The binder covers a largely helical surface of a DUF559 domain-containing protein from a Planctomycetia bacterium. Aromatic and charged side chains share this patch, and the adjoining loops supply arginines.

Target sequence: MKYSKLPRPPKSACQLARNLRNNMTESEWKLWGHIRRKQLGVRFKRQVPIGNYIVDFFALEIGLVVEVDGSQHFSEKGEQKDKIRSNFLQDYGIKIARYANLEIFENIDGVVKDLVQIVNNMRTNEKSSPKLGRI

The binder is a nanobody (VHH) that starts as: QVQLVESGGGLVQVGGSLRLSCVVSGSVSNVQYVGWYRQAPGKRREMVADIFRSGKIYYAGSVKGRFTISRDNAKKTSYLQMNNVKPEDTGVYYCRLFTEDSYWGQGTQVTVSS

Folding the sequences together gives this model.
């Protein structure tokens, strides 16, 4: 299913995204090293503004956001903000895959396997022809 | 031209030890992490260990407590000390240097025999 046309980000969000691309966390760098250059079969961009939010990685082709989360998932306030953000993205038809830092650091192969499955499933739903598989 | 050359592979008995080295030649900047990966025949290349720019180190669960990664920045070398090796540790070991591009060595074979 196609996702909705995304809102135009303000200039301030675009500038922050540029700064974040130069200051990514170690877990973000590690994941980027495994998804860049269509390693999973689709092109990802990093630190992408969508409305007032900046997502870690975004595959525009299929409407997939991938995010790496720190300890903020372990507080109620962090969970509330994550839910508001997730609802915003989901309202546009964007799918979100979220992984903890420890999964990235200690089980990157499992993360990549999971993401390959997600990408393949999403590509199959968008094509009228047989699935080509990942590259 | 950046080149990574692994060495130290070979035959090792179950429960034994082996030390791998990876020497980086050429100029490279903005290294984000240095890692060791391995590939058994017919399997995907899998992560073994990483050292990040901060000095933080992470291991795959299957090697934690048995393997130790280290580096010598002056010699542009990373090391993987493999202790208490098991048959499932058999494979080709690659070092990786990630800057935004990935640089890989050609690999060194490790064979664990009982």
């Amino acid at each position: 299913m196609k996702y909705s046309k995304l809102p135009r980000p303000p200039k301030s969000a675009c500038q922050l995204a540029r700064n974040l691309r130069n200051n990514m966390t170690e877990s973000e760098w590690k994941l980027w090293g495994h998804i860049r250059r269509k390693q999973l079969g689709v092109r990802f961009k990093r630190q992408v503004p969508i409305g007032n939010y900046i997502v870690d990685f975004f595959a525009l082709e299929i409407g997939l956001v991938v995010e790496v989360d720190g300890s903020q998932h372990f507080s109620e306030k962090g969970e509330q903000k994550d839910k508001i953000r997730s609802n915003f993205l989901q309202d546009y038809g964007i799918k979100i895959a979220r992984y903890a830092n420890l999964e990235i650091f200690e089980n990157i192969d499992g993360v990549v396997k999971d993401l390959v499955q997600i990408v393949n499933n999403m590509r199959t739903n968008e094509k009228s022809s047989p699935k080509l598989g990942r590259i | 031209q950046v080149q990574l050359v692994e060495s130290g592979g070979g035959l090792v008995q179950v429960g034994g030890s082996l030390r791998l080295s990876c020497v980086v030649s050429g100029s490279v900047s903005n290294v984000q992490y240095v890692g060791w990966y391995r590939q058994a025949p017919g399997k995907r290349r899998e992560m073994v260990a990483d050292i990040f720019r901060s000095g933080k180190i992470y291991y795959a669960g299957s090697v934690k407590g048995r393997f130790t990664i280290s580096r010598d920045n002056a010699k542009k070398t990373s090391y993987l000390q493999m202790n208490n090796v098991k048959p499932e540790d058999t494979g080709v070991y690659y070092c990786r240097l990630f800057t935004e591009d990935s640089y890989w060595g050609q690999g060194t074979q490790v064979t664990v025999s009982s």

Numbering runs sequentially along each chain, not by an antibody scheme. All structures, and the effect of every mutation, come from computational prediction rather than measurement.

In the starting model, the binder's CDR1 loop meets target W29 and K30, CDR2 meets target E26, K30 and F105, and CDR3 lies along the target from W29 to R37. The binder's framework reaches target H34, E106, I108 and D109. Each mutant is compared with the parent sequence, meaning the best design up to that point.

## Mutant 1: S54R

What happens when CDR2 receives the mutation S54R?

Prediction: The mutation is computed to be strongly unfavorable. Binder S54 hydrogen bonds to target E26, with both backbone and side chain involved, whereas the mutant has no reliable placement on the target. Arginine complements glutamate in charge, but it is probably too long to reproduce this close fit.

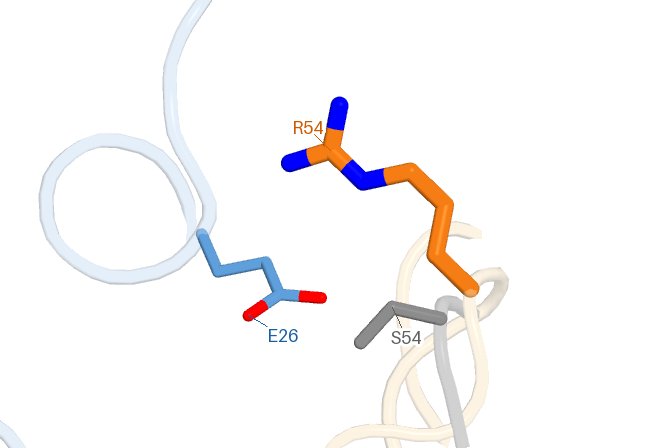
S54R beside target E26, with the old side chain in gray, the new one in orange and the target in blue. The close-ups each come from a single predicted structure, whose polar contacts are dashed; some don't hold up in repeat predictions, and the text doesn't count them.

## Mutant 2: R53K, F98M, S102D

How does R53K in CDR2 fare together with F98M and S102D in CDR3?

Prediction: This is a predicted gain, and the mutant becomes the parent sequence. Binder residue 53 only grazes target E26, before and after. M98 keeps the phenylalanine's packing against target W29, G33 and R36, though not W32. D102 rests against target R36, which serine only brushed, and binder T99 gains a backbone hydrogen bond to it.

Meanwhile, binder M47 loses its backbone hydrogen bond to target D109, K64 its salt bridge to target E106, and E100 its packing against target W29. An acid beside arginine plausibly helps, but the gain belongs to the mutations as a group.

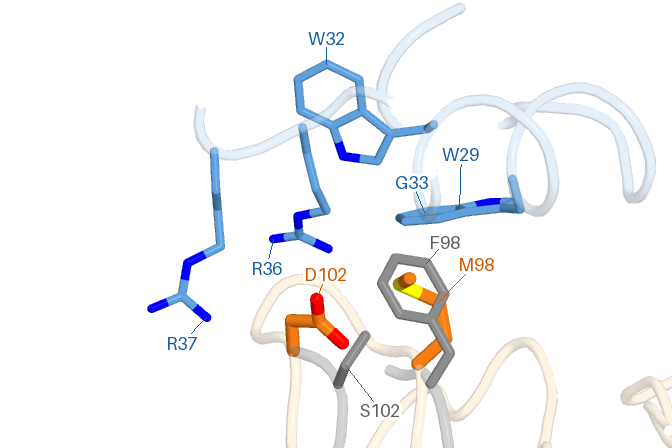
F98M and S102D with target W29, W32, G33, R36 and R37.

## Mutant 3: D102N

What follows from D102N, which turns a CDR3 acid into an amide?

Prediction: The calculation disfavors it. Binder N102 only skims target G33 and R36. Target R36 also loses its packing with binder M98 and its hydrogen bond with T99, although binder M47 regains its bond to target D109. Since the side chains are similar in size, the negative charge probably helps hold CDR3 against the arginine.

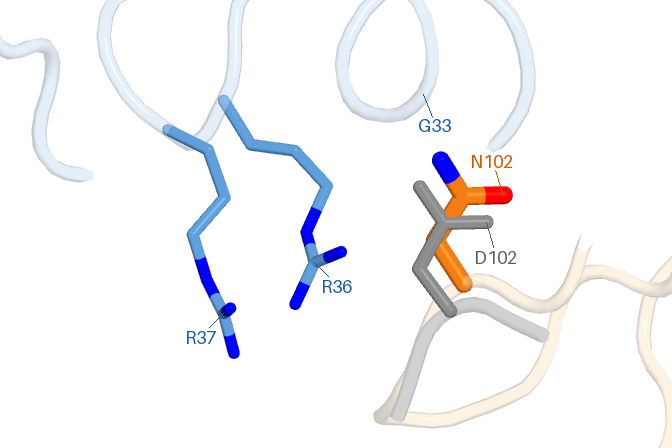
D102N with target G33, R36 and R37.

## Mutant 4: Q32L

How does the design respond to Q32L in CDR1?

Prediction: The result is a predicted loss. Binder Q32 both lies against target W29 and hydrogen bonds to it, and leucine preserves only the packing. Binder M98 also loses its packing against target W29, and D102 against target R36, while the M47 backbone bond returns. Glutamine's polar tip may help align the binder around the tryptophan.

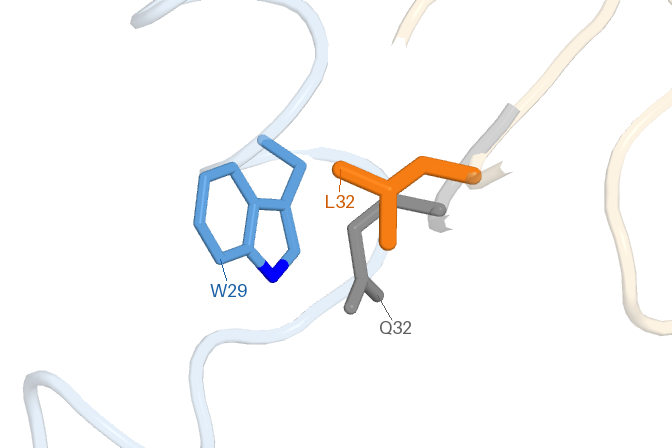
Q32L beside target W29.

## Mutant 5: R96N

What is the effect of shortening a CDR3 side chain with R96N?

Prediction: It is computed to be unfavorable. Binder R96 lies over target G33 and hydrogen bonds to its backbone, while N96 makes no lasting contact. Glycine leaves the helix backbone accessible, but asparagine is probably too short to reach it. Binder D102 also slips off target R36, and added hydrogen bonds from binder Y37 to target K30 and from M47 to target D109 do not make up the difference.

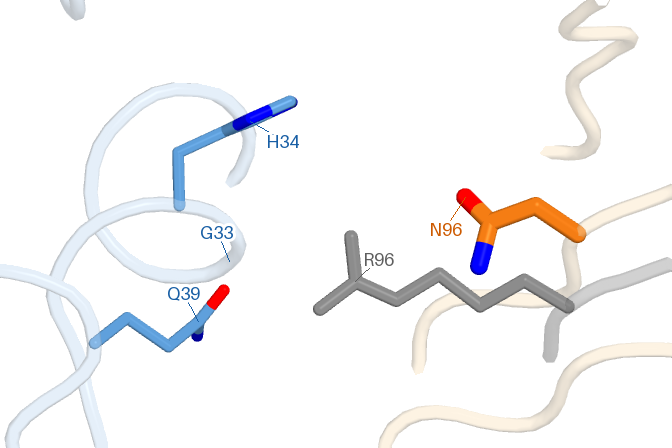
R96N with target G33, H34 and Q39.

## Mutant 6: F52Y, T99R, D101S

What comes of combining F52Y in CDR2 with T99R and D101S in CDR3?

Prediction: A large predicted loss follows, with no dependable binding mode. In the parent sequence, F52 sits against target E26, K30 and F105, T99 has a backbone hydrogen bond with target R36, and D101 lightly touches that arginine. The added hydroxyl may crowd its site, and a more positive CDR3 may repel the target's arginines, but these effects cannot be separated.

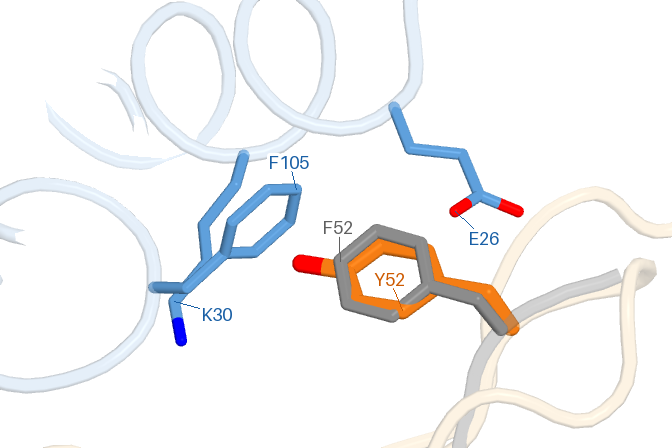
F52Y with target E26, K30 and F105, the mutant laid onto the parent's pose.

## Mutant 7: I57A

What does trimming a CDR2 side chain with I57A do?

Prediction: It is favored by the calculation and joins R53K, F98M and S102D in the parent sequence. Neither isoleucine nor alanine here touches the target consistently. Elsewhere, binder M47 recovers its backbone bond to target D109, K64 recovers its salt bridge to target E106, and D50 adds packing against target K30, while S54 loses its backbone bond to target E26. The effect appears indirect, perhaps through a small resettling of CDR2 and the neighboring framework.

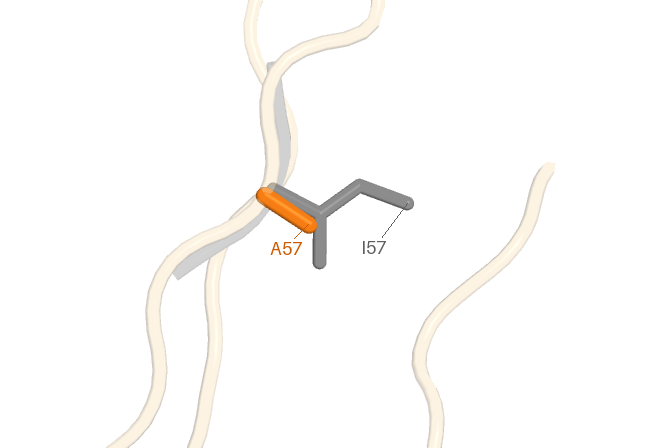
I57A, with no target residue near enough to be drawn.

## Mutant 8: M98D

How does CDR3 accommodate another acid, introduced by M98D?

Prediction: The calculation strongly disfavors this mutant and cannot place it with confidence. In the current parent sequence, M98 nestles among target W29, W32, G33 and R36. Aspartate would give up that nonpolar packing and put a charge against the tryptophans, a cost that the nearby arginine apparently cannot repay.

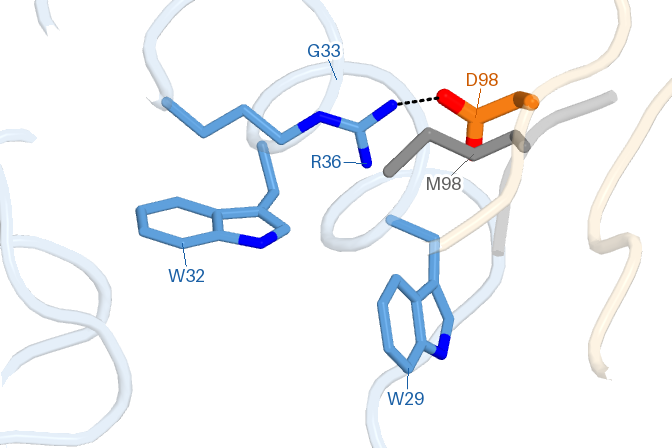
M98D with target W29, W32, G33 and R36.

## Mutant 9: D50F

What happens when D50F puts an aromatic ring into CDR2?

Prediction: The predicted loss is large. Binder D50 packs against target K30 and forms a salt bridge with it, while the mutant finds no well-defined position. Phenylalanine removes the lysine's charge partner and adds bulk, and this mutant alone cannot distinguish the two effects.

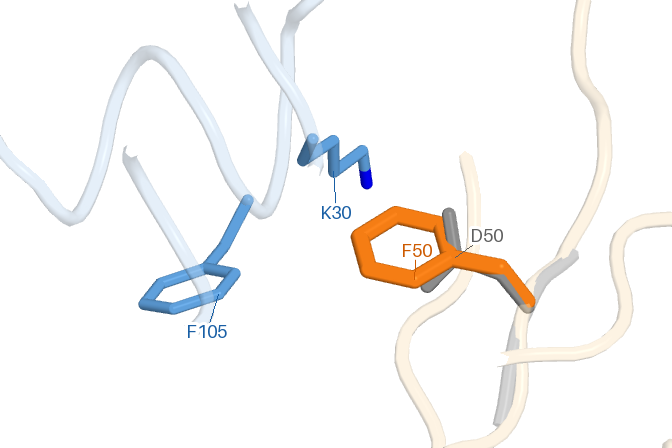
D50F with target K30 and F105, the mutant laid onto the parent's pose.

## Mutant 10: D102W

How does D102W, near the end of CDR3, affect the design?

Prediction: It is computed to be highly unfavorable. Binder D102 now lies against target R36 and R37 and forms a salt bridge with R36. Tryptophan can stack on arginine in principle, yet no reliable complex emerges. Together with D102N, this suggests a preference for a compact acid.

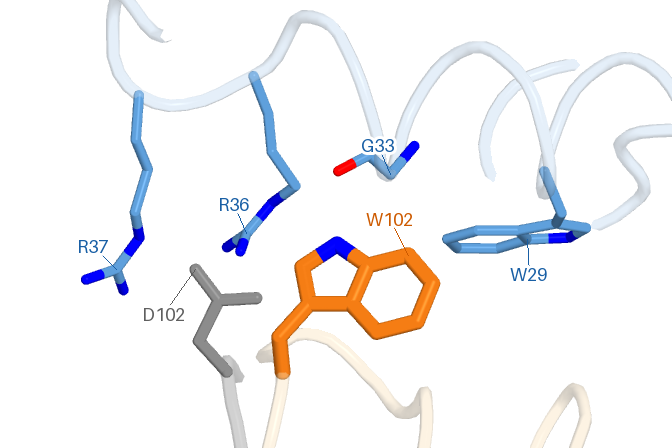
D102W with target W29, G33, R36 and R37.

## Mutant 11: D101Q

What about neutralizing the neighboring CDR3 acid with D101Q?

Prediction: The mutation is computed to be roughly neutral, and the parent sequence keeps D101. Its backbone hydrogen bond with target R36 gives way to glancing contact with R36 and R37, while binder S54 regains its backbone bond to target E26. These changes may offset each other, and the charge at binder position 101 seems dispensable here.

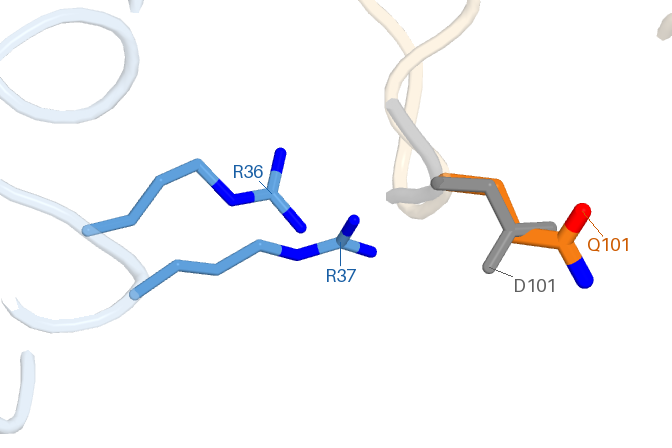
D101Q with target R36 and R37.

## Mutant 12: D50Y, F52L, R96S

How do D50Y and F52L in CDR2 combine with R96S in CDR3?

Prediction: Together they are heavily disfavored by the calculation, leaving the binder's placement uncertain. The mutations remove the salt bridge to target K30, the ring against target E26, K30 and F105, and the long side chain that reaches target G33. Earlier losses at binder positions 50 and 96 make both suspects, but the share of each mutation is unknown.

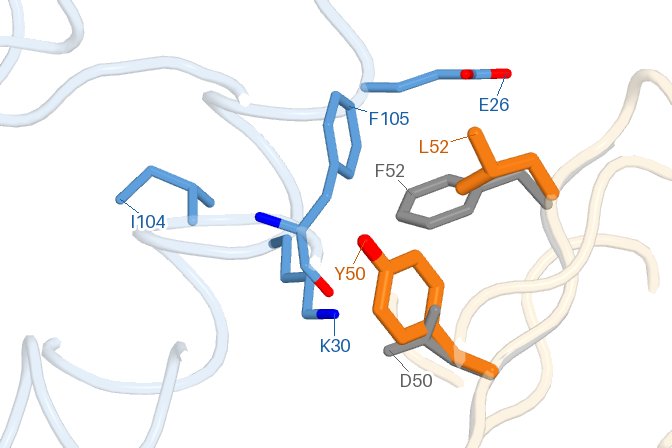
F52L and D50Y with target E26, K30, I104 and F105, the mutant laid onto the parent's pose.

## Mutant 13: Q32I, Y58L, E100M

What results from Q32I, Y58L and E100M, one mutation in each CDR?

Prediction: The set gives a large predicted loss and no trustworthy model of the complex. In the parent sequence, Q32 hydrogen bonds to target W29, Y58 leans on target F105, and E100 forms a salt bridge with target R46 and a backbone bond with R36. The new side chains offer no amide, aromatic ring or charge, so several losses may add up.

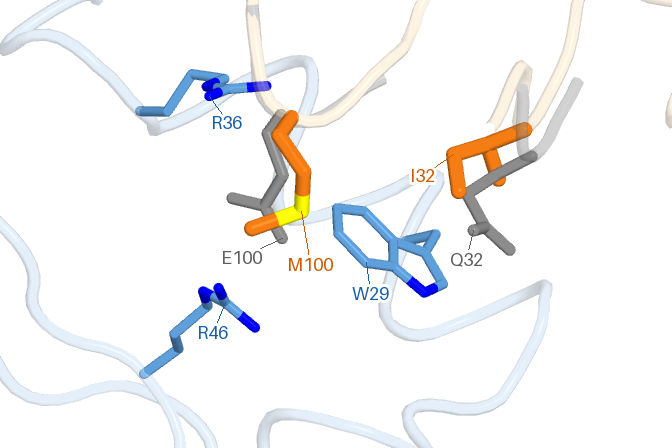
E100M and Q32I with target W29, R36 and R46.

## Mutant 14: Y33R, D50P, F52L

What does Y33R in CDR1 do alongside D50P and F52L in CDR2?

Prediction: The combination is computed to be very unfavorable, and the binder adopts a different pose. Each of the original residues packs against target K30. In the mutant, R33 instead lies against target Y99 and E103 and forms salt bridges with target E103 and D114, P50 meets target A100 and L102, and L52 meets target E103. Dismantling the lysine's surroundings probably undermines the original pose, and the new contacts do not compensate.

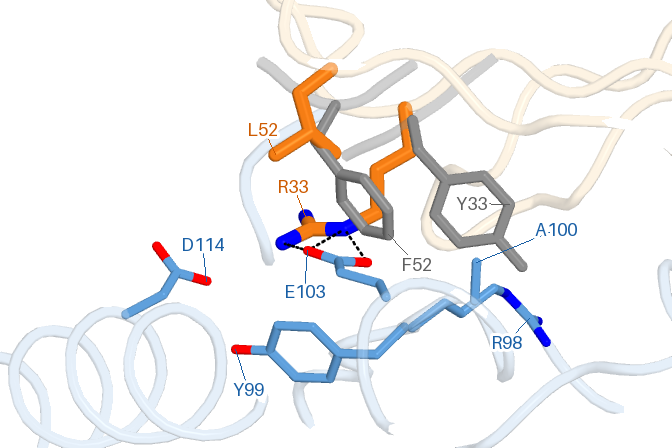
Y33R and F52L with target R98, Y99, A100, E103 and D114, the old binder laid onto the new pose.

## Mutant 15: D50N

What happens when D50N removes a CDR2 charge with little change in shape?

Prediction: It is strongly disfavored by the calculation. Asparagine cannot form the salt bridge that binder D50 makes with target K30, and no convincing pose remains. Because bulk hardly changes, the missing charge is the likely cause, an explanation that also fits D50F.

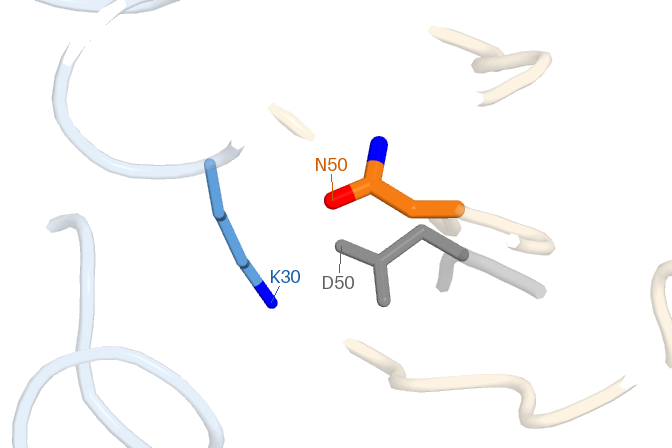
D50N beside target K30.

## What the predictions favor

The best design carries R53K, I57A, F98M and S102D. It is a large predicted gain over the start, and its interface is modelled with moderate confidence.

Its sequence is: QVQLVESGGGLVQVGGSLRLSCVVSGSVSNVQYVGWYRQAPGKRREMVADIFKSGKAYYAGSVKGRFTISRDNAKKTSYLQMNNVKPEDTGVYYCRLMTEDDYWGQGTQVTVSS

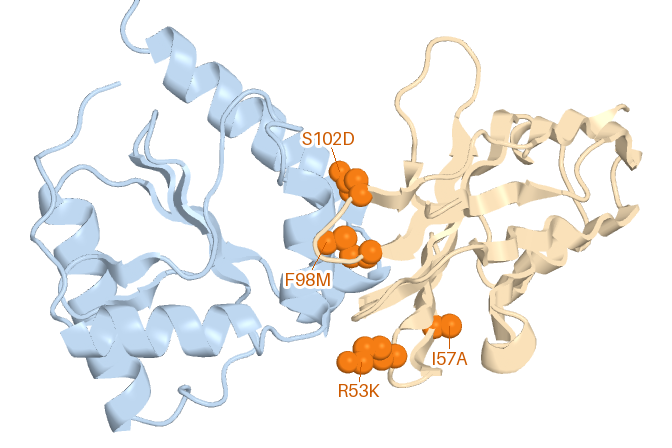
The whole final complex, with the target in pale blue, the binder in pale orange and the side chains changed from the start as orange spheres.

Around target K30, the predictions favor aspartate at binder position 50, flanked by the aromatic Y33 and F52, although neither ring is tested alone. They also favor a small hydrogen-bonding residue at binder position 54 for target E26, glutamine at 32 for target W29, and the reach of arginine at 96 for target G33. In the model, binder Y37, M47, Y58 and K64 extend the interface.

In CDR3, the predictions favor a nonpolar side chain at 98 against the target's tryptophans and a compact acid at 102 beside target R36. Binder position 101 tolerates glutamine, and position 57 does better with alanine than isoleucine despite making no steady contact. The changes to avoid are neutral or bulky replacements for binder D50 and D102, an acid at 98, arginine at 54, and the loss of side-chain hydrogen bonds at 32 and 96.